# Mutations in an antibody Fv modelled against a Pedobacter short chain dehydrogenase

The target, a short chain dehydrogenase from Pedobacter (possibly one domain of it): MENQKKTWLITGASQGIGLELVQQLLAKGFNVAATGRNLETLKSAVGVSSEQFLPLQVDLLDEKVLPWQ

The starting Fv, with VH and VL each numbered sequentially: VH: EVQLLESGGGLVQPGGSLRLSCAASGFNLNEYIMSWVRQAPGKGLEWVSAIESILGTTYYADSVKGRFTISRDNSKNTLYLQMNSLRAEDTAVYYCAKSNVDDEAFDFWGQGTLVTVSS VL: DIQMTQSPSSLSASVGDRVTITCRASQSLRGNLNWYQQKPGKAPKLLIYAATLLDSGVPSRFSGSGSGTDFTLTISSLQPEDFATYYCQQSSSYRFTFGQGTKVEIK

Folding the sequences together gives this model.
Amino acid sequence: MENQKKTWLITGASQGIGLELVQQLLAKGFNVAATGRNLETLKSAVGVSSEQFLPLQVDLLDEKVLPWQ
Amino acid sequence: EVQLLESGGGLVQPGGSLRLSCAASGFNLNEYIMSWVRQAPGKGLEWVSAIESILGTTYYADSVKGRFTISRDNSKNTLYLQMNSLRAEDTAVYYCAKSNVDDEAFDFWGQGTLVTVSS
Amino acid sequence: DIQMTQSPSSLSASVGDRVTITCRASQSLRGNLNWYQQKPGKAPKLLIYAATLLDSGVPSRFSGSGSGTDFTLTISSLQPEDFATYYCQQSSSYRFTFGQGTKVEIK
């Protein structure tokens, strides 16, 4: 049971620096939960189908209350 | 409130060095992608450098790679840009900018600090 | 690097006019296209992120559209405070790039 591996949550993971970060962390063997507005775009961009990669869709209609606190 | 305040600009000769500072308040800068963006007088915006929040990886535009170094001091909540081997084309207003969480858009900017590279 | 080309470079318009500014990317973006407004002597201000989403406090007369390589910023009824320079910016690549800007001037 590999339940002790560190898990990272990376937002904005479909492109840019967020995508680079997800790919670096997965290559290092971490579990990564990643968010994007379009699930298929996120999966395609990361390009990994692994139990360590958890893609999550963010609901954009609610983001105006969450992006800054 | 979120605020970014740049300082350290000034007049410097070609080949010289300068260190810019950006003091952040209202948020922890180590939780966000932070960038330097510059604007030469009368010209458009040019992204210069970024540092990301998780691994501390640094990124640079080709025009400054090898000459500029982005860094941060989390205890002072301050971002830095060390600029070496300055050239006339580095003359610009330098902005500190914070990215938003999901889209890497620059949602907060400082007021800028002017760097003039002239003999 | 992804090159961003704005059109037009400048335009003249009257209060109340509908204004359209375009931005073309040298390769397809996955929707990470942002728009900024800048007034003389001031820092840029984020208007639109993710191609279509208004930043907090931005008036609803601003809208963004487009996908792939072609994006548009529209001001439905130009107000006196909207005379400024507008920039598009891509965050699809880690090496962020801006368009050259579009100056909106009073006619």
């Amino acid at each position: 049971m590999e339940n002790q591996k560190k898990t990272w949550l990376i937002t904005g993971a479909s492109q840019g620096i967020g995508l680079e970060l997800v790919q670096q962390l997965l290559a290092k063997g971490f579990n990564v939960a990643a968010t994007g507005r379009n699930l298929e775009t996120l999966k395609s961009a990361v390009g990994v189908s692994s139990e360590q990669f958890l893609p999550l869709q963010v609901d954009l209609l609610d983001e105006k209350v969450l992006p800054w606190q | 409130e979120v605020q970014l305040l740049e300082s350290g600009g000034g007049l410097v000769q070609p080949g010289g060095s300068l260190r810019l500072s950006c003091a952040a308040s209202g948020f922890n800068l180590n939780e966000y992608i932070m960038s330097w963006v510059r604007q030469a007088p009368g010209k458009g915006l040019e992204w210069v450098s970024a540092i990301e929040s998780i691994l501390g990886t640094t990124y640079y535009a080709d025009s400054v790679k090898g000459r500029f170094t982005i860094s941060r001091d989390n205890s002072k909540n301050t971002l830095y840009l060390q600029m070496n081997s300055l050239r006339a084309e580095d003359t610009a207003v330098y902005y500190c900018a914070k990215s938003n969480v999901d889209d890497e858009a620059f949602d907060f900017w400082g007021q800028g600090t002017l760097v003039t590279v002239s003999s | 690097d992804i090159q961003m080309t704005q059109s037009p470079s400048s335009l003249s318009a009257s209060v109340g006019d509908r204004v359209t500014i375009t931005c073309r990317a040298s390769q397809s973006l996955r929707g990470n296209l942002n728009w900024y407004q800048q007034k003389p002597g001031k820092a840029p201000k984020l208007l639109i992120y993710a191609a279509t989403l208004l930043d907090s406090g931005v008036p609803s007369r601003f809208s963004g559209s487009g996908s792939g390589t072609d994006f548009t910023l529209t001001i439905s009824s130009l107000q006196p405070e909207d005379f400024a320079t507008y920039y598009c910016q891509q965050s699809s690549s880690y090496r962020f790039t801006f368009g050259q800007g579009t100056k909106v001037e009073i006619k």

All structures and effects on binding described here were predicted by computer, and none was measured in a laboratory.

Design 1. VH Val101Asn, in CDR-H3, gave a predicted gain over the starting Fv. The starting Fv could not be placed on the target with confidence, whereas the mutant docked with Asn101 against Trp68, in a loop near the target's C terminus. A polar amide may have suited this site better than a branched hydrocarbon, although there was no reliable earlier pose for comparison. This became the working design.

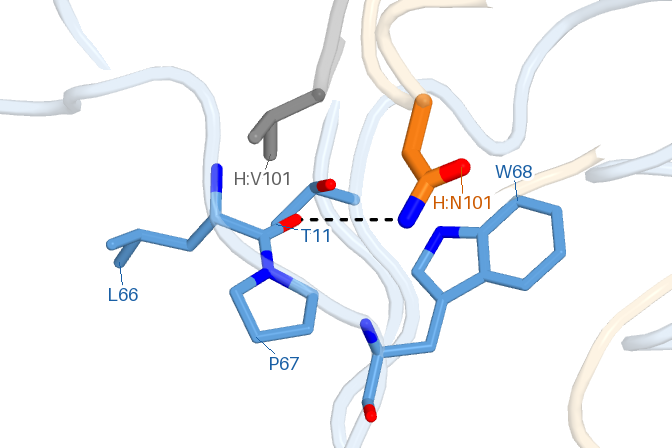
VH Val101Asn near target Thr11, Leu66, Pro67 and Trp68, with the old side chain in gray, the new one in orange and target residues in blue. Here and below, any dashes link polar atoms that lie close in one sampled model; some don't hold up in repeat predictions, and the text doesn't count them.

Design 2. VH Ala50Thr, in CDR-H2, was predicted to destabilize the complex severely. Ala50 had only grazed Ile17, on a target helix, and with threonine the Fv had no dependable placement. The larger, β-branched side chain may have crowded either Ile17 or neighboring antibody residues. Alanine was retained.

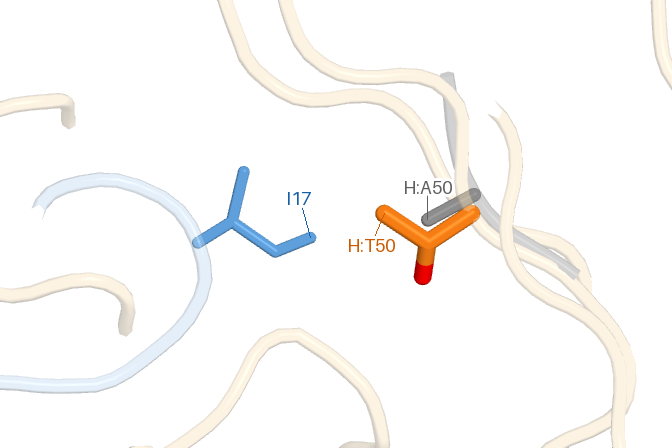
VH Ala50Thr beside target Ile17, with the variant laid onto the earlier design's pose.

Design 3. VH Glu31Lys and Ile33Tyr in CDR-H1, together with VH Ile54Phe in CDR-H2, produced a predicted loss. Glu31 had brushed target Pro67 and Trp68, but lysine found no consistent partner. Both isoleucines had rested on Trp68, and neither aromatic replacement did so. Tyr33 lay against target Ile17 and Gly18, while Phe54 kept Leu21 and exchanged Trp8 for Ile10. VH Leu55 moved from target Gln24 and Lys28 to Trp8, and VH Thr57 lost its hydrogen bond to Gln24. New contacts, including a backbone hydrogen bond between VL Ser91 and target Gly16, evidently did not compensate. The bulkier rings may have displaced the Fv, but no mutation was tested alone, and none was kept.

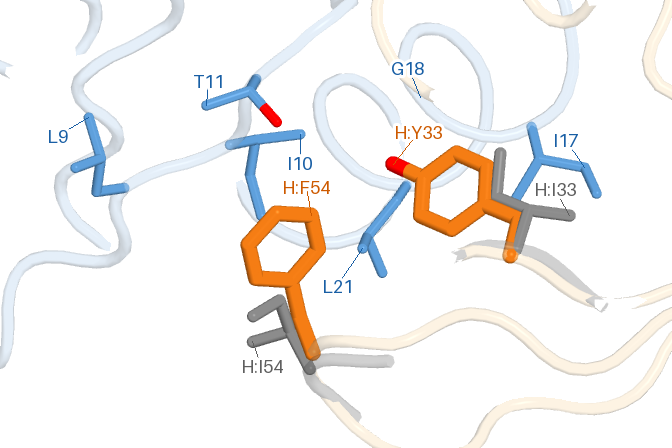
VH Ile54Phe and Ile33Tyr with target Leu9, Ile10, Thr11, Ile17, Gly18 and Leu21, the old binder laid onto the new pose.

Design 4. VH Asp102Met, in CDR-H3, was superior by the score. The aspartate had formed a hydrogen bond to target Thr11, but it also sat near the like charge of Glu63. Methionine lay against Thr11, Gly36, Arg37, Val58 and Glu63 of the target, and its backbone made a hydrogen bond to Gln15. A neutral, flexible chain probably both relieved the repulsion and filled the site more fully, since even charged residues offer nonpolar carbon for packing. The mutation joined Asn101 in the working design.

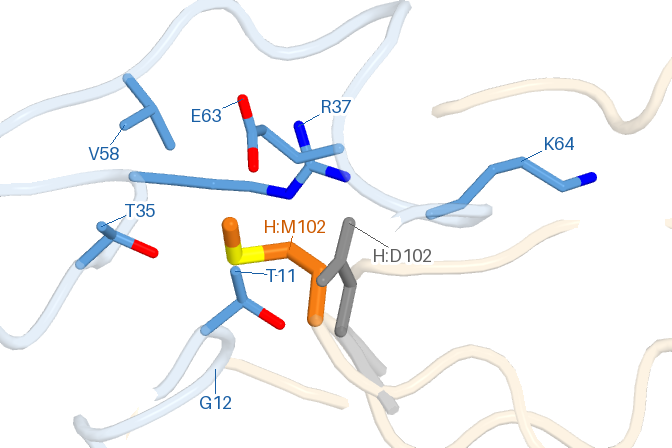
VH Asp102Met among target Thr11, Gly12, Thr35, Arg37, Val58, Glu63 and Lys64.

Design 5. With VH Ile33Leu came a predicted loss. Leucine touched the same target residues as isoleucine, Ile17 and Trp68, although elsewhere VL Tyr94 parted from target Gly16. These contacts did not clearly explain the result. Moving the branch one carbon outward may have worsened the fit between the two hydrophobic partners. Ile33 stayed.

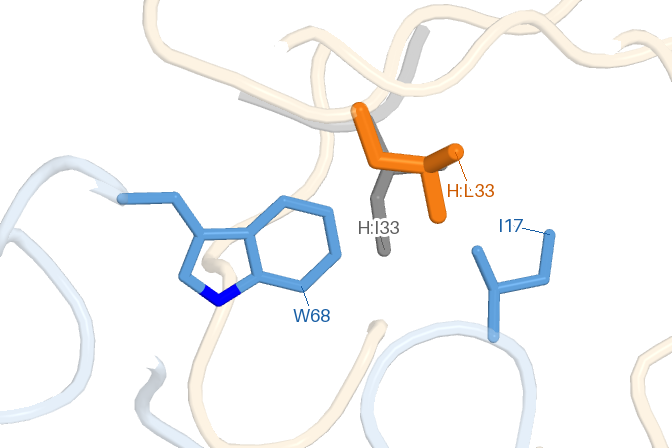
VH Ile33Leu with target Ile17 and Trp68.

Design 6. The combination of VH Tyr32Phe, Leu55Pro and Tyr59Arg was far inferior by the score. In the working design, Tyr32 of CDR-H1 made a hydrogen bond to the backbone of target Val65 and leaned on Val65 and Pro67. In CDR-H2, Leu55 spanned the target helix at Leu21, Gln24, Leu25 and Lys28, and Tyr59 covered Ile17. The mutant could not be docked reliably. Phenylalanine lacks the hydroxyl, proline shortens the side chain and restricts the backbone, and arginine would bring charge to a nonpolar contact. Any of these could have contributed, and all were discarded.

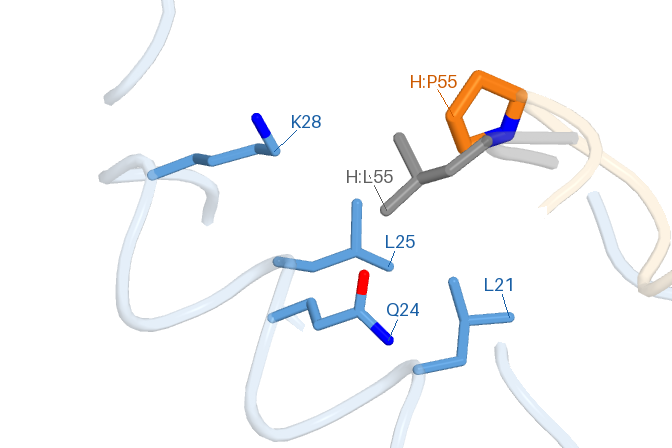
VH Leu55Pro against target Leu21, Gln24, Leu25 and Lys28, with the variant laid onto the earlier design's pose.

Design 7. VH Glu31Leu and Tyr32Ser, with VL Asn32Gly in CDR-L1, were predicted to destabilize the complex. Neither new VH residue held a stable contact, so the grip of these positions on target Val65 and Pro67 disappeared. Serine has a hydroxyl but probably lacked the reach of tyrosine. VL Gly32 replaced packing on target Gln15 with a backbone hydrogen bond, while VH Met102 lost its own bond to Gln15 and VL Tyr94 left target Gly16. Removal of the tyrosine was a plausible cause, though not an isolated one. The working design was unchanged.

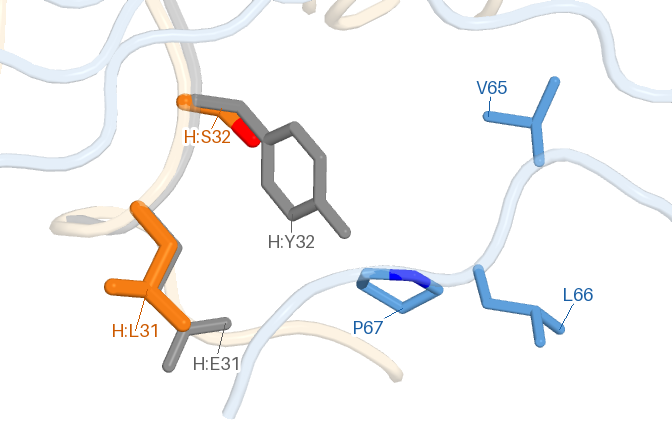
VH Tyr32Ser and Glu31Leu beside target Val65, Leu66 and Pro67.

Design 8. VH Asp103Gln, in CDR-H3, led to a predicted loss. Asp103 had formed a salt bridge with Arg37, in a target loop, and the neutral glutamine made no lasting contact. The adjacent VH Met102 also lost its packing on target Arg37 and Val58 and its hydrogen bond to Gln15, which bonded to VL Asn32 instead. The charge pair therefore seemed to help position this part of CDR-H3, and aspartate was retained.

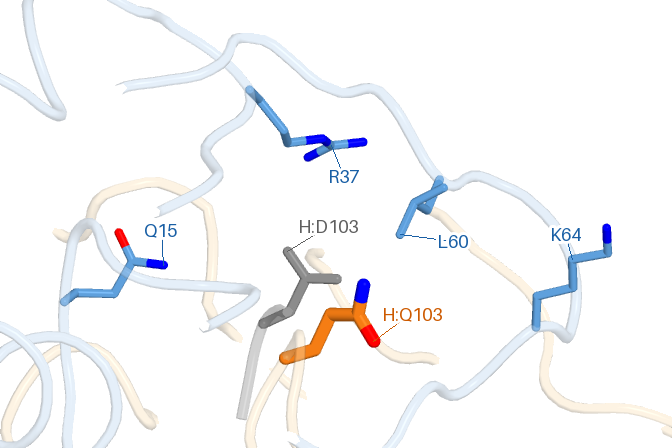
VH Asp103Gln with target Gln15, Arg37, Leu60 and Lys64.

Design 9. VH Tyr32Trp and Ile54Pro, with VL Ser92Arg in CDR-L3, brought a large predicted loss. Tyr32 had bonded to the backbone of target Val65, Ile54 had nestled among target Trp8, Leu21 and Trp68, and Ser92 had shared a backbone hydrogen bond with target Gly16. No trustworthy pose remained. Tryptophan cannot place a donor where tyrosine does, and proline may have distorted CDR-H2 or underfilled the hydrophobic site, but the individual effects were unresolved. The set was dropped.

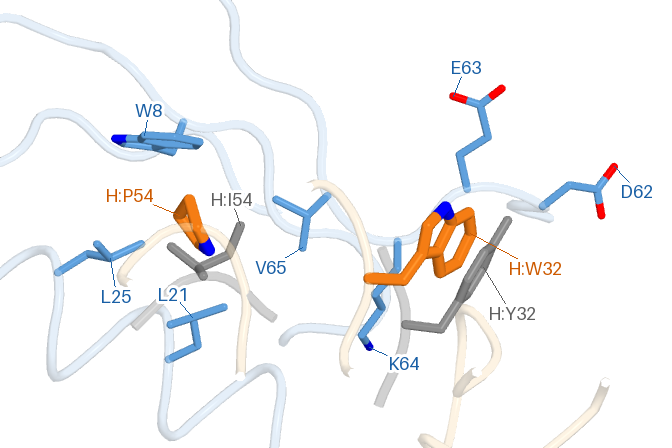
VH Ile54Pro and Tyr32Trp with target Trp8, Leu21, Leu25, Asp62, Glu63, Lys64 and Val65.

Design 10. VH Asn101Ile and Met102Asn, with the framework mutation VL Tyr49Gln, were predicted to destabilize the complex greatly. In the working design, Asn101 both touched target Trp68 and made a hydrogen bond to the backbone of Leu66. Isoleucine, whose side chain cannot form such a bond, lay on target Thr11 instead. Asn102 traded the broad contacts of methionine for target Leu60, and Gln49 left target Lys64 and merely skimmed Arg37 and Leu60. VL Tyr94 also lost target Gly16. The result agreed with designs 1 and 4 in suggesting a polar residue at VH 101 and a long nonpolar one at VH 102, though the VL mutation may have shared responsibility. None was carried forward.

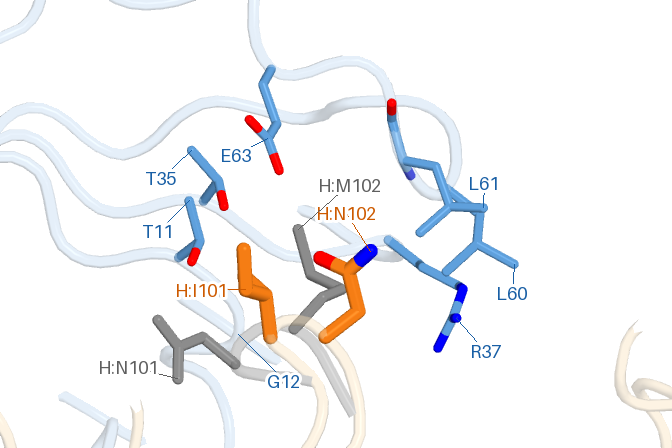
VH Met102Asn and Asn101Ile with target Thr11, Gly12, Thr35, Arg37, Leu60, Leu61 and Glu63.

Design 11. VL Tyr94Ala, in CDR-L3, was predicted to stabilize the complex. Tyrosine had lain on target Gly16, Ile17 and Glu20, at the start of the helix, and alanine still reached Ile17 and Glu20. New hydrogen bonds joined VH Tyr59 to target Glu20 and VL Ser92 to target Gln15, while the bond from VH Met102 to Gln15 was lost. Removing the ring may have let neighboring residues settle into better positions. Ala94 entered the working design.

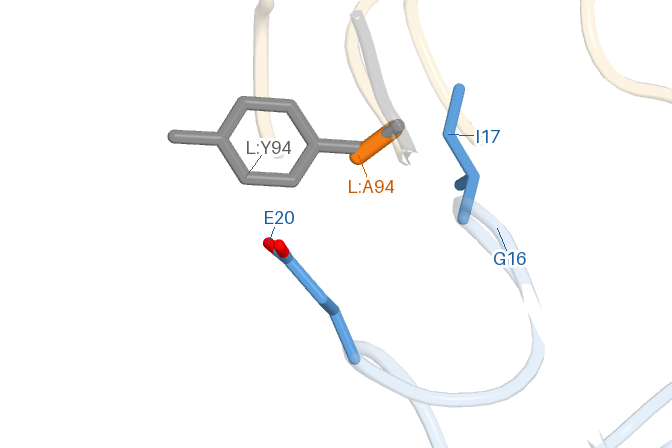
VL Tyr94Ala beside target Gly16, Ile17 and Glu20.

Design 12. VH Asn100Asp, VL Asn32Thr and VL Ser92Arg together left predicted binding essentially unchanged. Asp100, in CDR-H3, lay against target Lys64 as asparagine had, without forming a salt bridge, and Thr32 preserved the contact with target Gln15. Arg92 gave up the serine's hydrogen bond to Gln15 but kept the backbone bond to target Gly16, and VH Met102 regained its bond to Gln15. The tolerance of Arg92 here suggested that the VH mutations had mattered more in design 9. The working design stayed as it was.

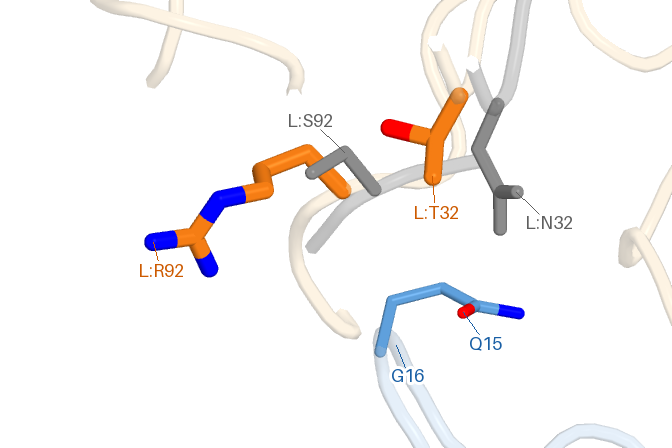
VL Ser92Arg and Asn32Thr with target Gln15 and Gly16.

Design 13. VH Glu31Asp was about equal by the score. The shorter acid did not maintain the glutamate's contact with target Pro67. VH Tyr32 also slipped off Pro67, and VH Met102 off target Arg37. These contacts apparently contributed little on their own, and glutamate was left in place.

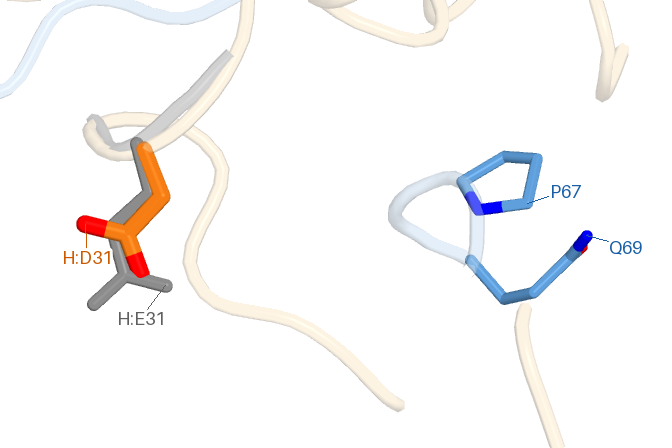
VH Glu31Asp near target Pro67 and Gln69.

Design 14. VH Ser53Pro in CDR-H2, VL Leu53Arg in CDR-L2 and VL Ser92Phe yielded a predicted gain. Proline rested against target Trp68, which serine had scarcely reached. Arg53 made fuller contact with target Arg37 than leucine had, despite their like charges; arginines can stack, and VH Asp103 may have offset the repulsion. Phe92 replaced a hydrogen bond to target Gln15 with packing and preserved the backbone bond to Gly16. VH Glu31 also gained a backbone hydrogen bond with Trp68, and VL Arg30 reached target Thr41, while VL Ala94 lost target Glu20. Closer packing probably helped, but no single mutation could be credited. All three passed into the working design.

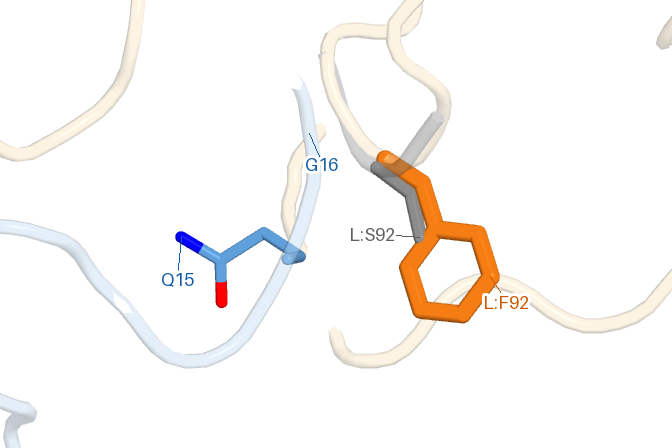
VL Ser92Phe with target Gln15 and Gly16.

Design 15. VH Ile54Val had no appreciable predicted effect. Valine touched the same target residues as isoleucine, namely Trp8, Leu21, Leu25 and Trp68. This hydrophobic site seemed to accept a slightly smaller side chain with the same β-branching. Isoleucine was kept.

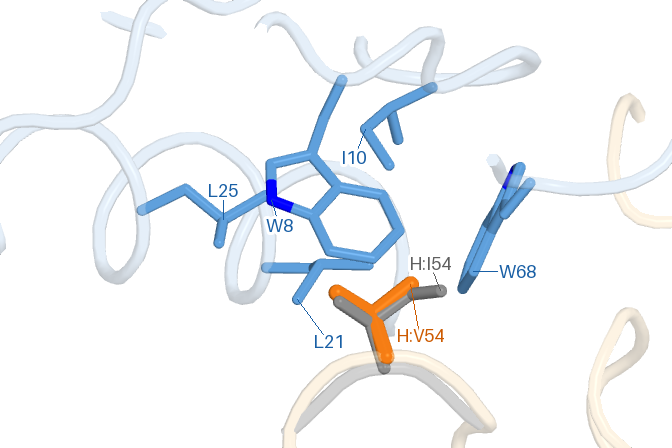
VH Ile54Val among target Trp8, Ile10, Leu21, Leu25 and Trp68.

Design 16. For VH Glu52Asp, in CDR-H2, the prediction was likewise neutral. Glutamate had lain against target Ile17, whereas aspartate made only glancing contact with Ile17 and Leu21. VH Tyr59 and VL Ala94 gained packing on target Glu20, which may have balanced the small loss. The mutation was not adopted.

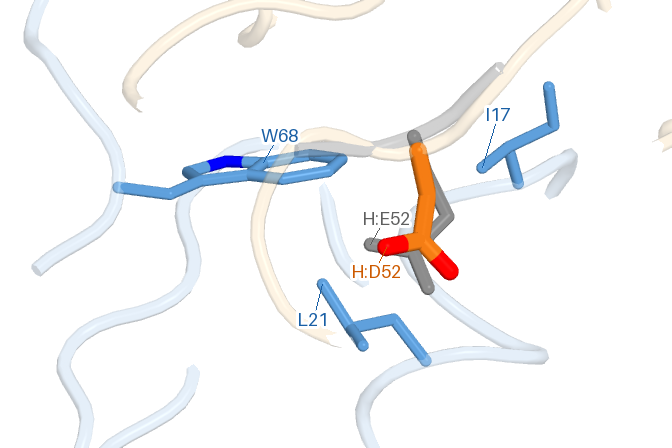
VH Glu52Asp with target Ile17, Leu21 and Trp68.

The best overall was design 14, carrying VH Ser53Pro, Val101Asn and Asp102Met and VL Leu53Arg, Ser92Phe and Tyr94Ala. It was far superior to the starting Fv by the score, although confidence in its modelled interface was only moderate.

Its sequence was: VH: EVQLLESGGGLVQPGGSLRLSCAASGFNLNEYIMSWVRQAPGKGLEWVSAIEPILGTTYYADSVKGRFTISRDNSKNTLYLQMNSLRAEDTAVYYCAKSNNMDEAFDFWGQGTLVTVSS VL: DIQMTQSPSSLSASVGDRVTITCRASQSLRGNLNWYQQKPGKAPKLLIYAATRLDSGVPSRFSGSGSGTDFTLTISSLQPEDFATYYCQQSFSARFTFGQGTKVEIK

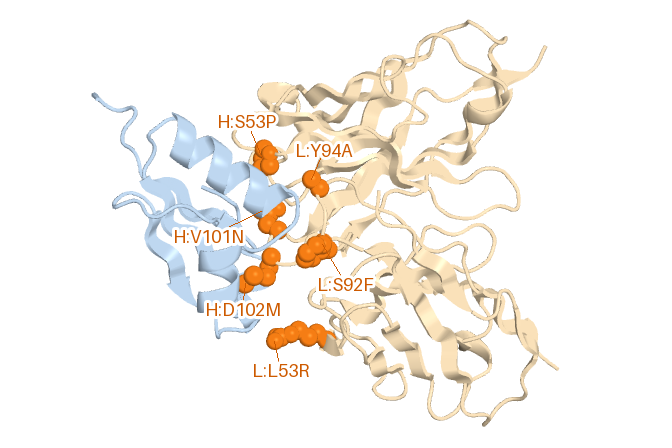
The final complex, with the target in pale blue, the binder in pale orange and side chains that differ from the start as orange spheres.

The predictions favored aliphatic side chains over the target's hydrophobic surface of Trp8, Ile17, Leu21, Leu25 and Trp68: isoleucine at VH 33, isoleucine or valine at VH 54 and leucine at VH 55. Alanine was preferred to larger residues at VH 50 and VL 94, beside Ile17. In CDR-H3 they favored a polar Asn101 by target Trp68, a long neutral Met102 near Glu63, and an acidic Asp103 facing Arg37. The final model also relied on hydrogen bonds from VH Tyr32 to the target's Val65 backbone, VH Thr57 to Gln24 and VH Tyr59 to Glu20, on backbone bonds from VH Glu104 and VL Phe92 to the Gly16–Gly18 segment, and on a salt bridge from VL Asp55 to Lys64. VH Pro53, VL Arg53 and VL Phe92 were favored as a set.

Single mutations argued against a branched hydrocarbon at VH 101, an acid at VH 102, loss of charge at VH 103, leucine at VH 33, threonine at VH 50 and tyrosine at VL 94. With less certainty, because they appeared only in combinations, the predictions also disfavored replacing VH Tyr32, placing aromatic rings at VH 33 or 54, and introducing proline at VH 54 or 55.